Engineer: What is the target?

Analyst: A DUF4288 domain-containing protein from Gammaproteobacteria, or possibly one domain of it. The site spans helices and loops, mixing hydrophobic and charged side chains. All structures and outcomes here are computed predictions, not laboratory findings.

Engineer: The target sequence is: MLGLVKGNDQTIGFVYYCLLCGVINMDEVNRWAEKVIGENEVSDLPDYIFDLIDFKGEVTELRRLIGLFPSWECTKAQDRAVCGIAVKRGEKLSQDDVSFNEEQALEALKKHPEIEKLFRETFPFIDL

The starting nanobody is: EVQLLESGGGLVQPGGSLRLSCAASGRISSGNARAWFRQAPGKERELVSEITGESGKIYADSVKGRFTISRDNSKNTLYLQMNSLKPEDTAVYYCNAAETRGGDVYAYWGQGTLVTVSS

Folding the sequences together gives this model.
């Protein structure tokens, strides 16, 4: 299951979540789309994947481009672990009133190896 | 069953402020991604701002620095603080939420609240 369509959208949901939280940037979304195209039969892919390879518009335009509501469910601890990935990559947290510091985010990442595994599987071109 | 109800719209002069609220009724699962959209007459509905997790907030470029999205999970309520309002902000504003149940994603929309910015 590719996780790219309504009813089974976990992969696009995770990619979108990482983008909104500042863990990845738009260039990395573009590269992810290239990976998806290279790994799958064209007939198995939703049309929006091909639009994403060179999309340079505002992040707020993505939901219209994708045409579905991308969603990824996680616990608070897993959310914190995702932020730990951003810290590990040298990114600042995406907003100024989060309830935890960078050390706590990194600790959450250590306690949630499933999050790091998912990130590495999704973005193998990113050296984490 | 989840219903979303927006409030706080109205007529305001340029430079003014409004605070929109979106109350969720019925049972709602965790703090899923939530968003404000708007639709001006004759235009497509556009995403204004979205909040997810603790750290994820985005804004359309046209509202950055003027609008602030927030939520109060204890009240199941999403807010949009709109400052320095301009005539181009005139639109119907819609609250939007997603919820995952049993592996399926459900999207919920409110009925909208009208914001008019005019002298």
């Amino acid at each position: 299951m590719l996780g790219l369509v309504k009813g089974n959208d976990q992969t696009i949901g995770f990619v979108y979540y990482c983008l909104l939280c500042g863990v990845i940037n738009m260039d990395e979304v573009n590269r992810w789309a290239e990976k998806v195209i290279g790994e799958n039969e064209v007939s198995d892919l939703p049309d929006y994947i091909f639009d994403l390879i060179d999309f340079k518009g505002e992040v707020t335009e993505l939901r219209r481009l994708i045409g579905l509501f991308p969603s990824w469910e996680c616990t608070k601890a897993q959310d914190r672990a995702v932020c730990g990935i951003a810290v590990k990559r040298g990114e600042k947290l995406s907003q100024d009133d989060v309830s935890f510091n960078e050390e706590q985010a990194l600790e959450a990442l250590k306690k949630h190896p499933e999050i790091e595994k998912l990130f590495r599987e999704t973005f193998p071109f990113i050296d984490l | 069953e989840v219903q979303l109800l927006e409030s706080g719209g109205g007529l305001v002069q340029p430079g003014g402020s409004l605070r929109l609220s979106c109350a969720a009724s019925g049972r709602i699962s965790s703090g899923n991604a939530r968003a404000w959209f708007r639709q001006a007459p004759g235009k497509e509905r556009e995403l204004v701002s979205e909040i997810t997790g603790e750290s994820g907030k985005i804004y359309a470029d046209s509202v950055k620095g003027r609008f602030t999205i927030s939520r109060d999970n204890s009240k199941n309520t999403l807010y949009l603080q709109m400052n320095s309002l301009k005539p181009e902000d005139t639109a119907v504003y819609y609250c939007n939420a997603a919820e995952t149940r049993g592996g399926d994603v459900y999207a919920y929309w409110g009925q909208g609240t009208l914001v008019t910015v005019s002298s």

Numbering is sequential along each chain, with no antibody scheme. The best design so far is our template. What do the binder replacements A35T, G56T and N96S do?

Analyst: They are predicted to be very damaging, and the mutant has no reliable pose. Binder Asn96 hydrogen-bonds to target Arg63, which a shorter serine may not reach. Threonine could also crowd target Leu20 and Cys21, where Gly56 takes little room.

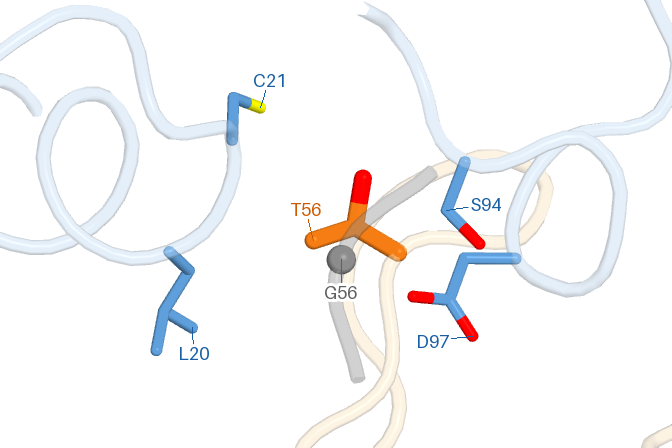
G56T near target Leu20, Cys21 and Ser94, with the old side chain gray, the new orange and target residues blue. In every panel, a dashed line is a polar contact in that particular model; the description keeps to bonds found in a majority of the models.

Engineer: And E50L, I58R and V105Y?

Analyst: This mutant is predicted to bind far more weakly, with no settled placement. Leucine cannot reproduce binder Glu50's salt bridge to target Arg63 or its hydrogen bond to Tyr16. Arginine also puts charge where binder Ile58 meets the target's hydrophobic Leu20 and Val59.

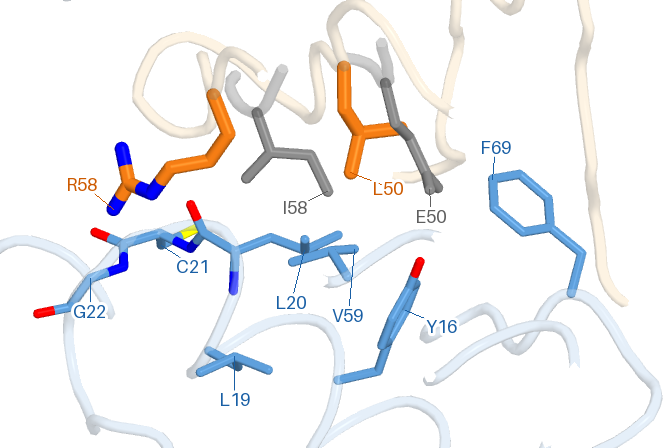
I58R and E50L with target Tyr16, Leu20 and Val59.

Engineer: What about S30N, E50M and G56M?

Analyst: The set is predicted to be very harmful, leaving the pose uncertain. Binder Ser30 has no steady contact to lose, so suspicion falls on the methionines: one removes Glu50's charge, and the other adds bulk beside target Leu20.

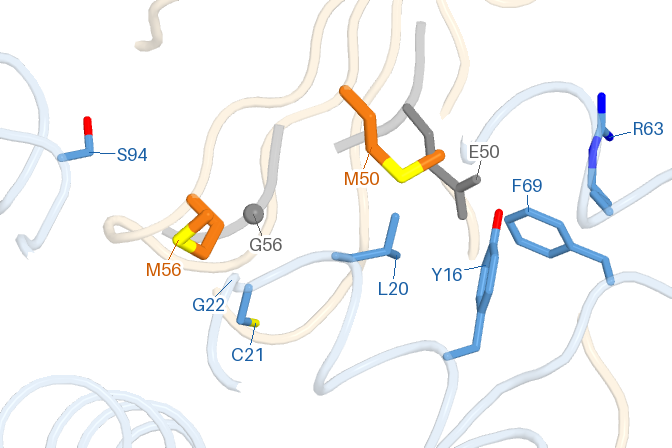
E50M and G56M with target Tyr16, Leu20, Cys21 and Arg63.

Engineer: How do E50Y, T100K and V105H fare?

Analyst: Heavy damage is predicted, with no dependable docking. Tyrosine can hydrogen-bond but offers target Arg63 no negative charge. Binder Thr100 and Val105, which touch target Glu73 and Ser71, change too, so the cause is not isolated.

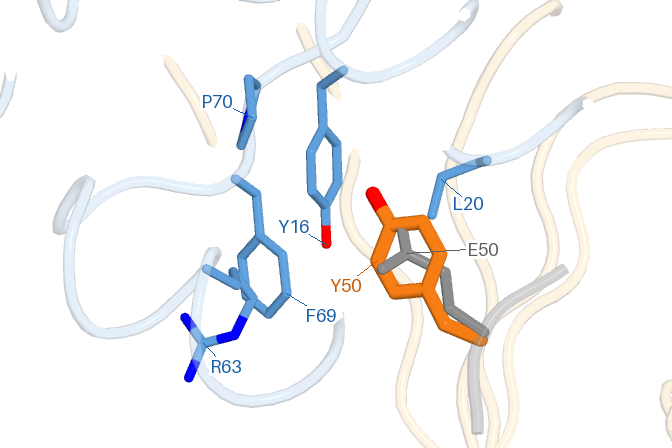
E50Y with target Tyr16, Leu20 and Arg63.

Engineer: Take G53L, E54L and N96T.

Analyst: Much weaker binding is predicted, and no clear pose emerges. Leucine cannot make binder Glu54's hydrogen bond to target Ser99, and may be too large for Gly53's place by target Tyr17 and Asp79. The binder's Asn96 link to Arg63 is also at risk.

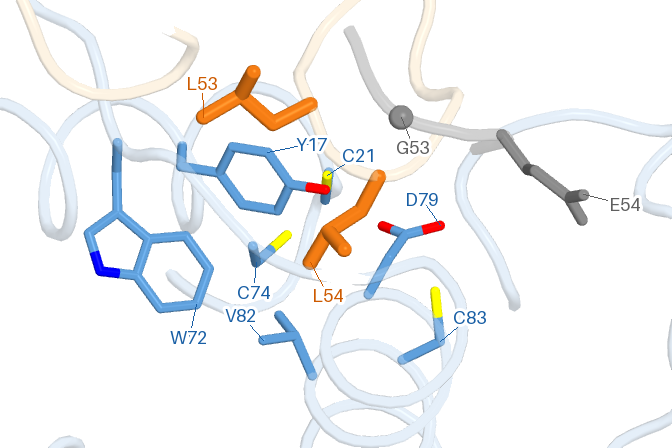
E54L and G53L laid onto the template's pose, near target Tyr17 and Asp79.

Engineer: What happens with E50K, S55T and G103W?

Analyst: They are predicted to be severely damaging, with the placement unresolved. Lysine at binder position 50 would face the like-charged target Arg63, probably turning attraction into repulsion. The others add bulk near target Ser94 and Gly7.

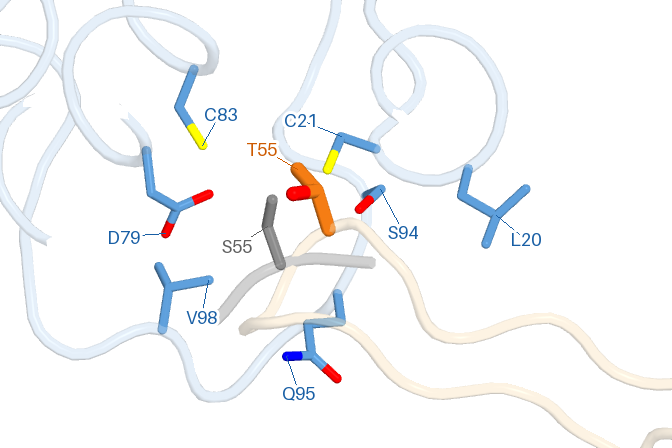
S55T laid onto the template's pose, near target Cys21, Ser94 and Val98.

Engineer: And Y59S, A97N and V105L?

Analyst: This mutant is predicted to bind much more weakly and lacks a trustworthy pose. The old contacts offer little explanation: binder Tyr59 and Ala97 only graze the target, and Val105 rests against target Ser71.

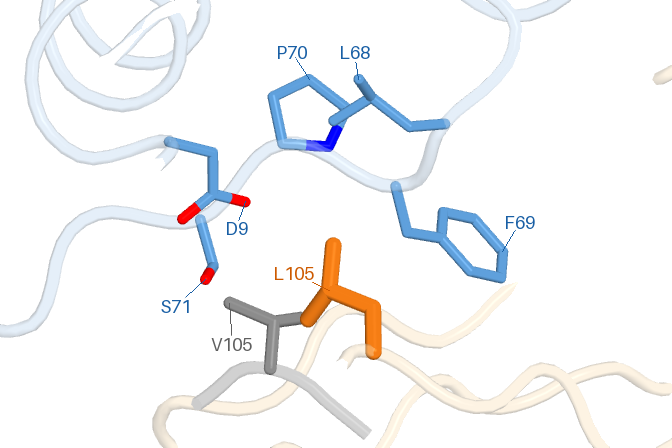
V105L with target Asp9, Phe69 and Ser71.

Engineer: What of E50W, S55V and D104A?

Analyst: Great harm is predicted, again without a credible complex. Tryptophan removes binder Glu50's acid and needs more space, while valine puts a branched side chain where Ser55's backbone bonds to target Ser94. Binder Asp104 has little contact to lose.

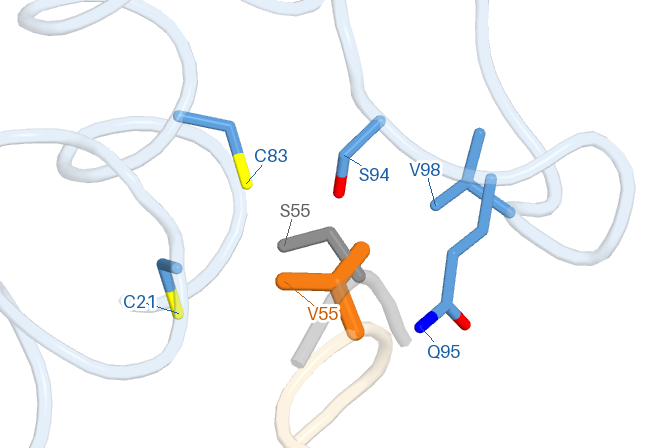
S55V with target Cys21, Ser94 and Val98.

Engineer: How about S55P, Y59S and N96L?

Analyst: They are predicted to be very damaging. Binder Pro55 nestles against target Cys21, Cys83 and Val98, but the backbone bond to Ser94 goes. Binder Leu96 keeps touching target Phe69 while losing the hydrogen bond to Arg63. The added hydrophobic contact apparently cannot offset those losses.

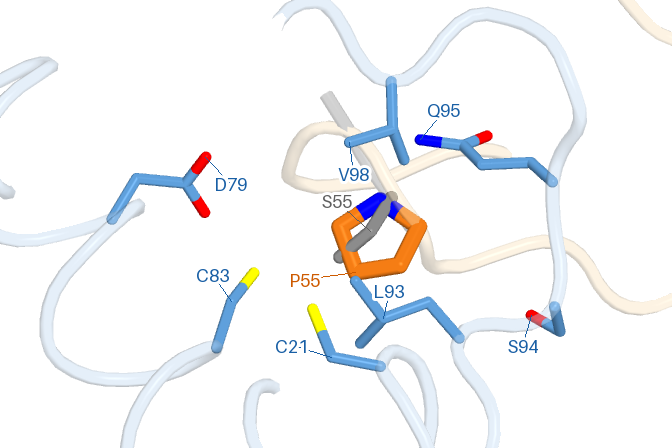
S55P with target Cys21, Cys83, Ser94 and Val98.

Engineer: What do T52I, T100Y and V105S give?

Analyst: This mutant is predicted to bind more tightly and becomes the template. Binder Ser105 hydrogen-bonds to target Asp9 and the Phe69 backbone, which valine's side chain cannot do. Binder Tyr100 reaches target Gln10 as well as Glu73, and Ile52 keeps threonine's contacts with target Tyr17 and Leu20 while being more hydrophobic. Any of them may contribute.

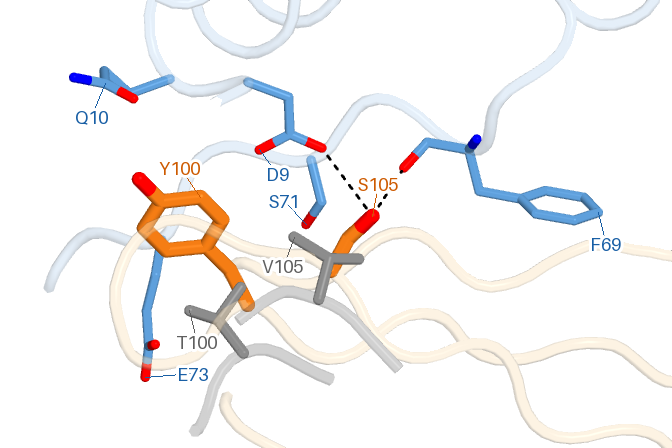
V105S and T100Y with target Asp9, Gln10, Phe69 and Glu73.

Engineer: On that template, what about G31N, A33P and A98V?

Analyst: They are predicted to be advantageous, and all carry forward. Where glycine only brushed the target, binder Asn31 hydrogen-bonds to the backbone of target Cys74 and Thr75. Binder Val98 reaches target Phe69, a suitably hydrophobic partner. Pro33, like alanine, hardly meets target Arg63.

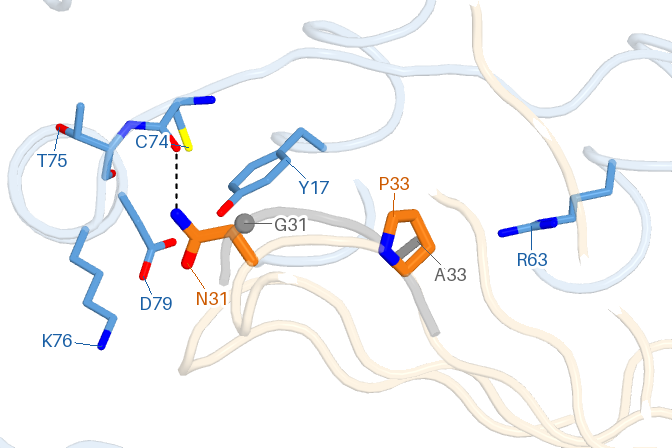
G31N and A33P with target Arg63, Cys74 and Thr75.

Engineer: And I52E, G53N and E54R?

Analyst: Far weaker binding is predicted, with no convincing pose. Glutamate brings charge to binder Ile52's place against target Tyr17 and Leu20, and Gly53 gains a side chain. Arginine might seem a better neighbor than Glu54 for target Asp79, but it does not rescue this combination.

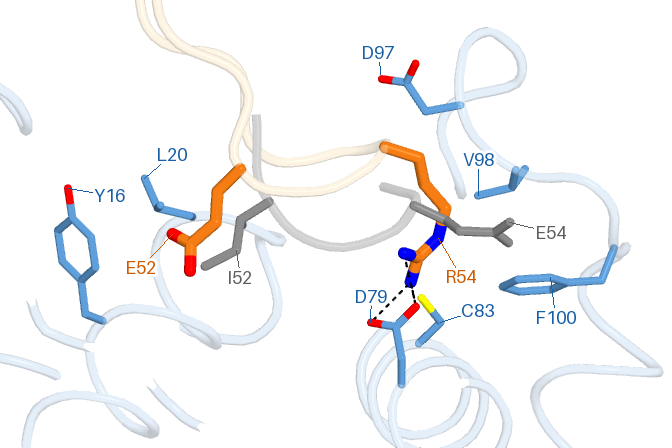
E54R and I52E with target Leu20, Asp79 and Phe100.

Engineer: How do R34W, Y100R and D104E compare?

Analyst: They are predicted to be tolerated, with no real change, so the template stays. Binder Arg100 adds a salt bridge to target Asp9 and hydrogen bonds to Ser71. However, Glu104 loses aspartate's bond to the target Gly7 backbone, and Asn31 loses its bond to Thr75, so gains and losses may cancel. Binder position 34 has no steady contact either way.

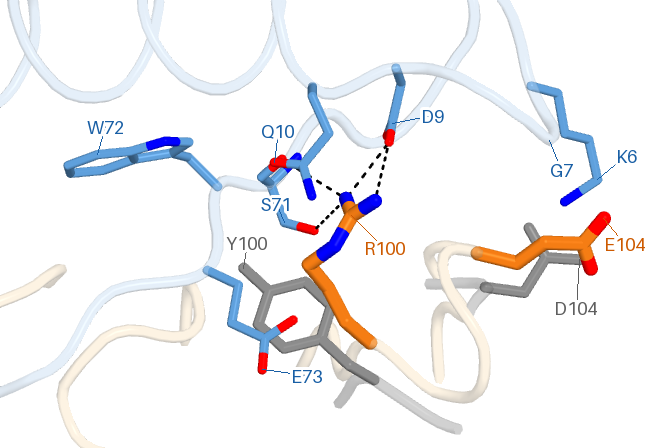
Y100R and D104E with target Gly7, Asp9, Ser71 and Glu73.

Engineer: Consider N31W, E54Y and S105K.

Analyst: The mutant is predicted to be very harmful. Binder Lys105 gains a salt bridge to target Asp9, but Trp31 gives up asparagine's hydrogen bonds and only skims target Cys74. Binder Tyr54 lies against target Lys76 and Asp79, losing glutamate's bonds to Asp79 and Ser99. Binder Glu50 also stops resting on target Tyr16 and Leu20, suggesting a shifted fit.

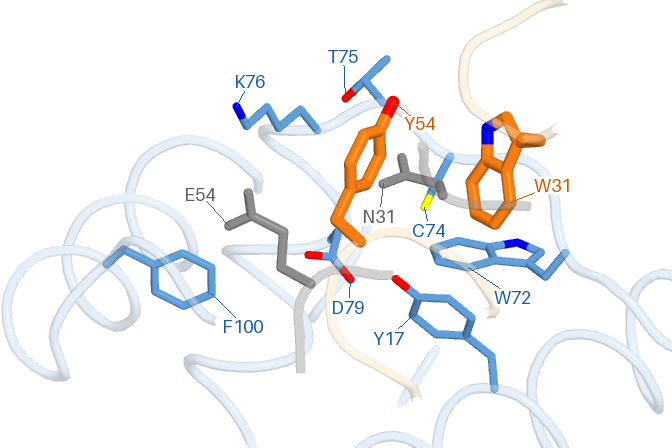
E54Y and N31W with target Cys74, Lys76 and Asp79.

Engineer: What about G53I, I58V and N96S?

Analyst: They are predicted to be highly damaging. Binder Val58 retains isoleucine's partners, but Ser96 loses the bond to target Arg63. Binder Ile53 presses on target Asp79, and neighboring Glu54 loses its backbone bond there, perhaps through crowding.

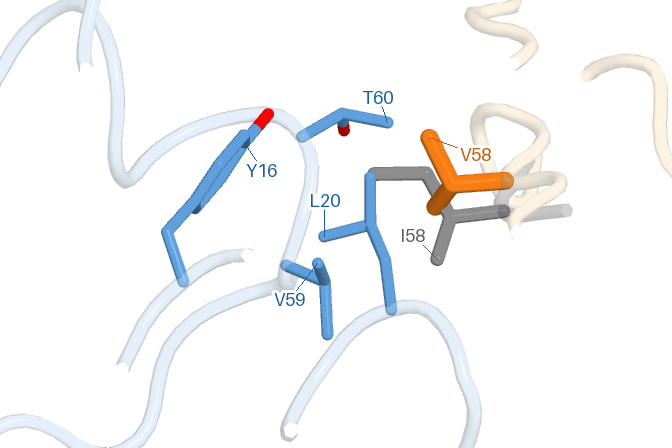
I58V with target Leu20, Val59 and Thr60.

Engineer: And G53P, N96R and V98K?

Analyst: This mutant is predicted to bind far more weakly and cannot be placed reliably. Binder Arg96 would put positive charge by target Arg63, and Lys98 would put it by Phe69. Proline may also constrain the backbone where binder Gly53 allows freedom.

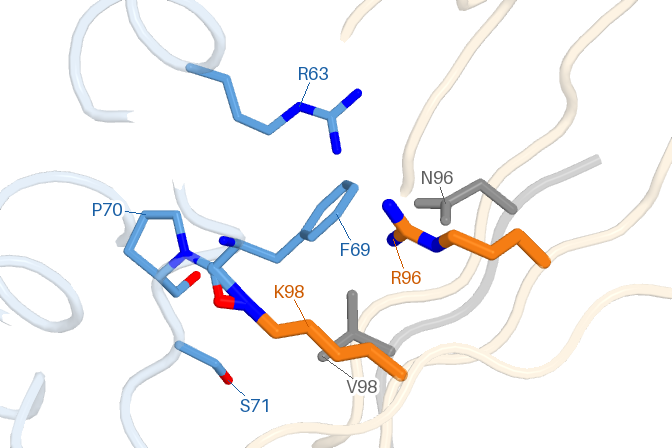
V98K and N96R with target Arg63 and Phe69.

Engineer: What do S29D, N31W and A107P do?

Analyst: They are predicted to be helpful and enter the template. Binder Trp31 trades asparagine's hydrogen bonds for broad contact with target Cys74, Thr75 and Lys76. Its poorer fit alongside E54Y and S105K therefore seems to depend on context. Binder Pro107 keeps alanine's contact with target Phe69, which binder Phe37 now joins. Position 29 stays without a steady partner.

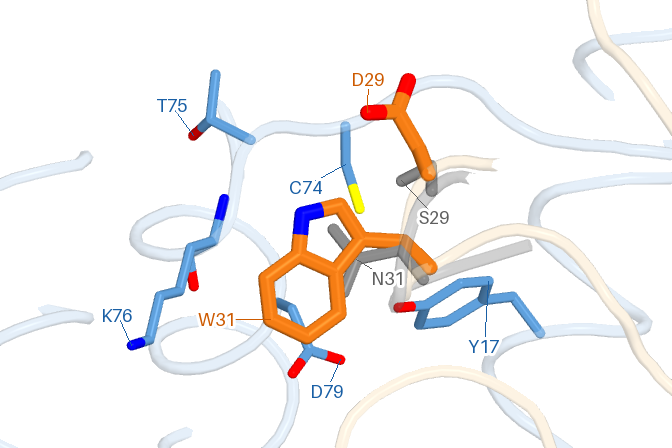
N31W and S29D with target Cys74, Thr75 and Lys76.

Engineer: How about P33E, G56K and K57R?

Analyst: Severe damage is predicted. Binder Glu33 gains a salt bridge to target Arg63, but Arg57 loses lysine's bridge to target Asp97. Binder Lys56 pushes against target Leu20 and Cys21, while Glu50 and Ile58 lose hydrophobic contacts, as if the added bulk displaces the loop.

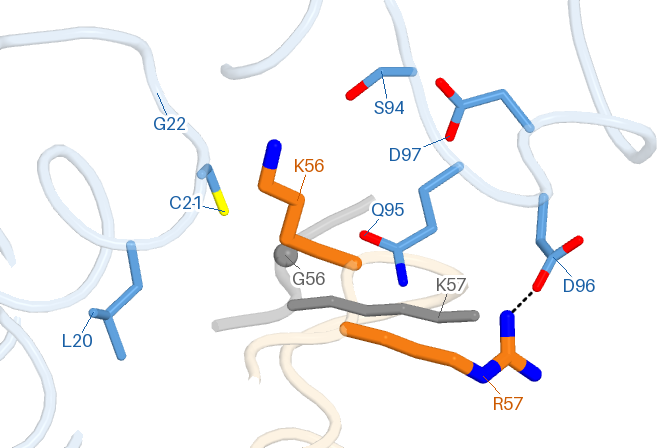
G56K and K57R with target Leu20, Cys21, Gln95 and Asp97.

Engineer: Which design is best overall?

Analyst: The one carrying S29D, G31W, A33P, T52I, A98V, T100Y, V105S and A107P. It has a confidently modeled interface and is predicted to bind much more tightly than the start.

Its sequence is: EVQLLESGGGLVQPGGSLRLSCAASGRIDSWNPRAWFRQAPGKERELVSEIIGESGKIYADSVKGRFTISRDNSKNTLYLQMNSLKPEDTAVYYCNAVEYRGGDSYPYWGQGTLVTVSS

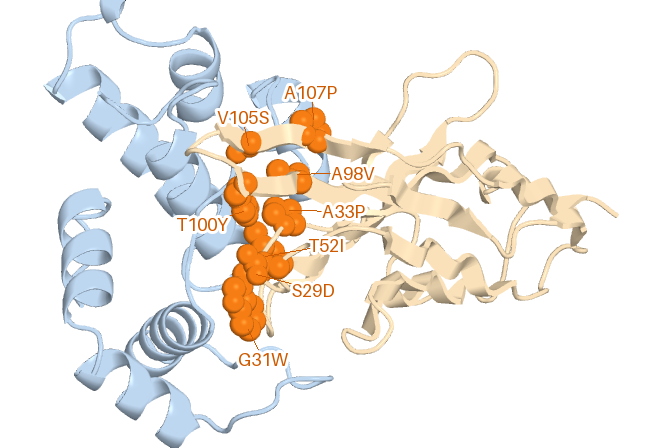
The final complex, with the target pale blue, the binder pale orange and side chains differing from the start as orange spheres.

Engineer: So what does this target want from a binder?

Analyst: The predictions favor an acid at binder position 50, facing target Arg63 and Tyr16, with hydrophobic side chains at 52 and 58 around target Leu20. Binder Glu54 bonds to target Asp79 and Ser99, while Lys57 and Glu44 pair with target Asp97 and Arg64.

They also favor surrounding target Phe69 with nonpolar residues, here binder Phe37, Val98, Pro107 and Trp109. Binder Trp31 and Tyr100 lay aromatic rings along the target loop around Glu73 and Cys74, and the polar Asp104 and Ser105 bond to target Lys6, Gly7 and Asp9.

The predictions argue against enlarging binder Gly53 or Gly56, or replacing Glu50, Glu54, Ser55 or Asn96, although Asn96 is not among the final design's steady contacts. Because replacements always come in groups, these cautions are inferences. They also disfavor adding a salt bridge at the expense of the existing fit.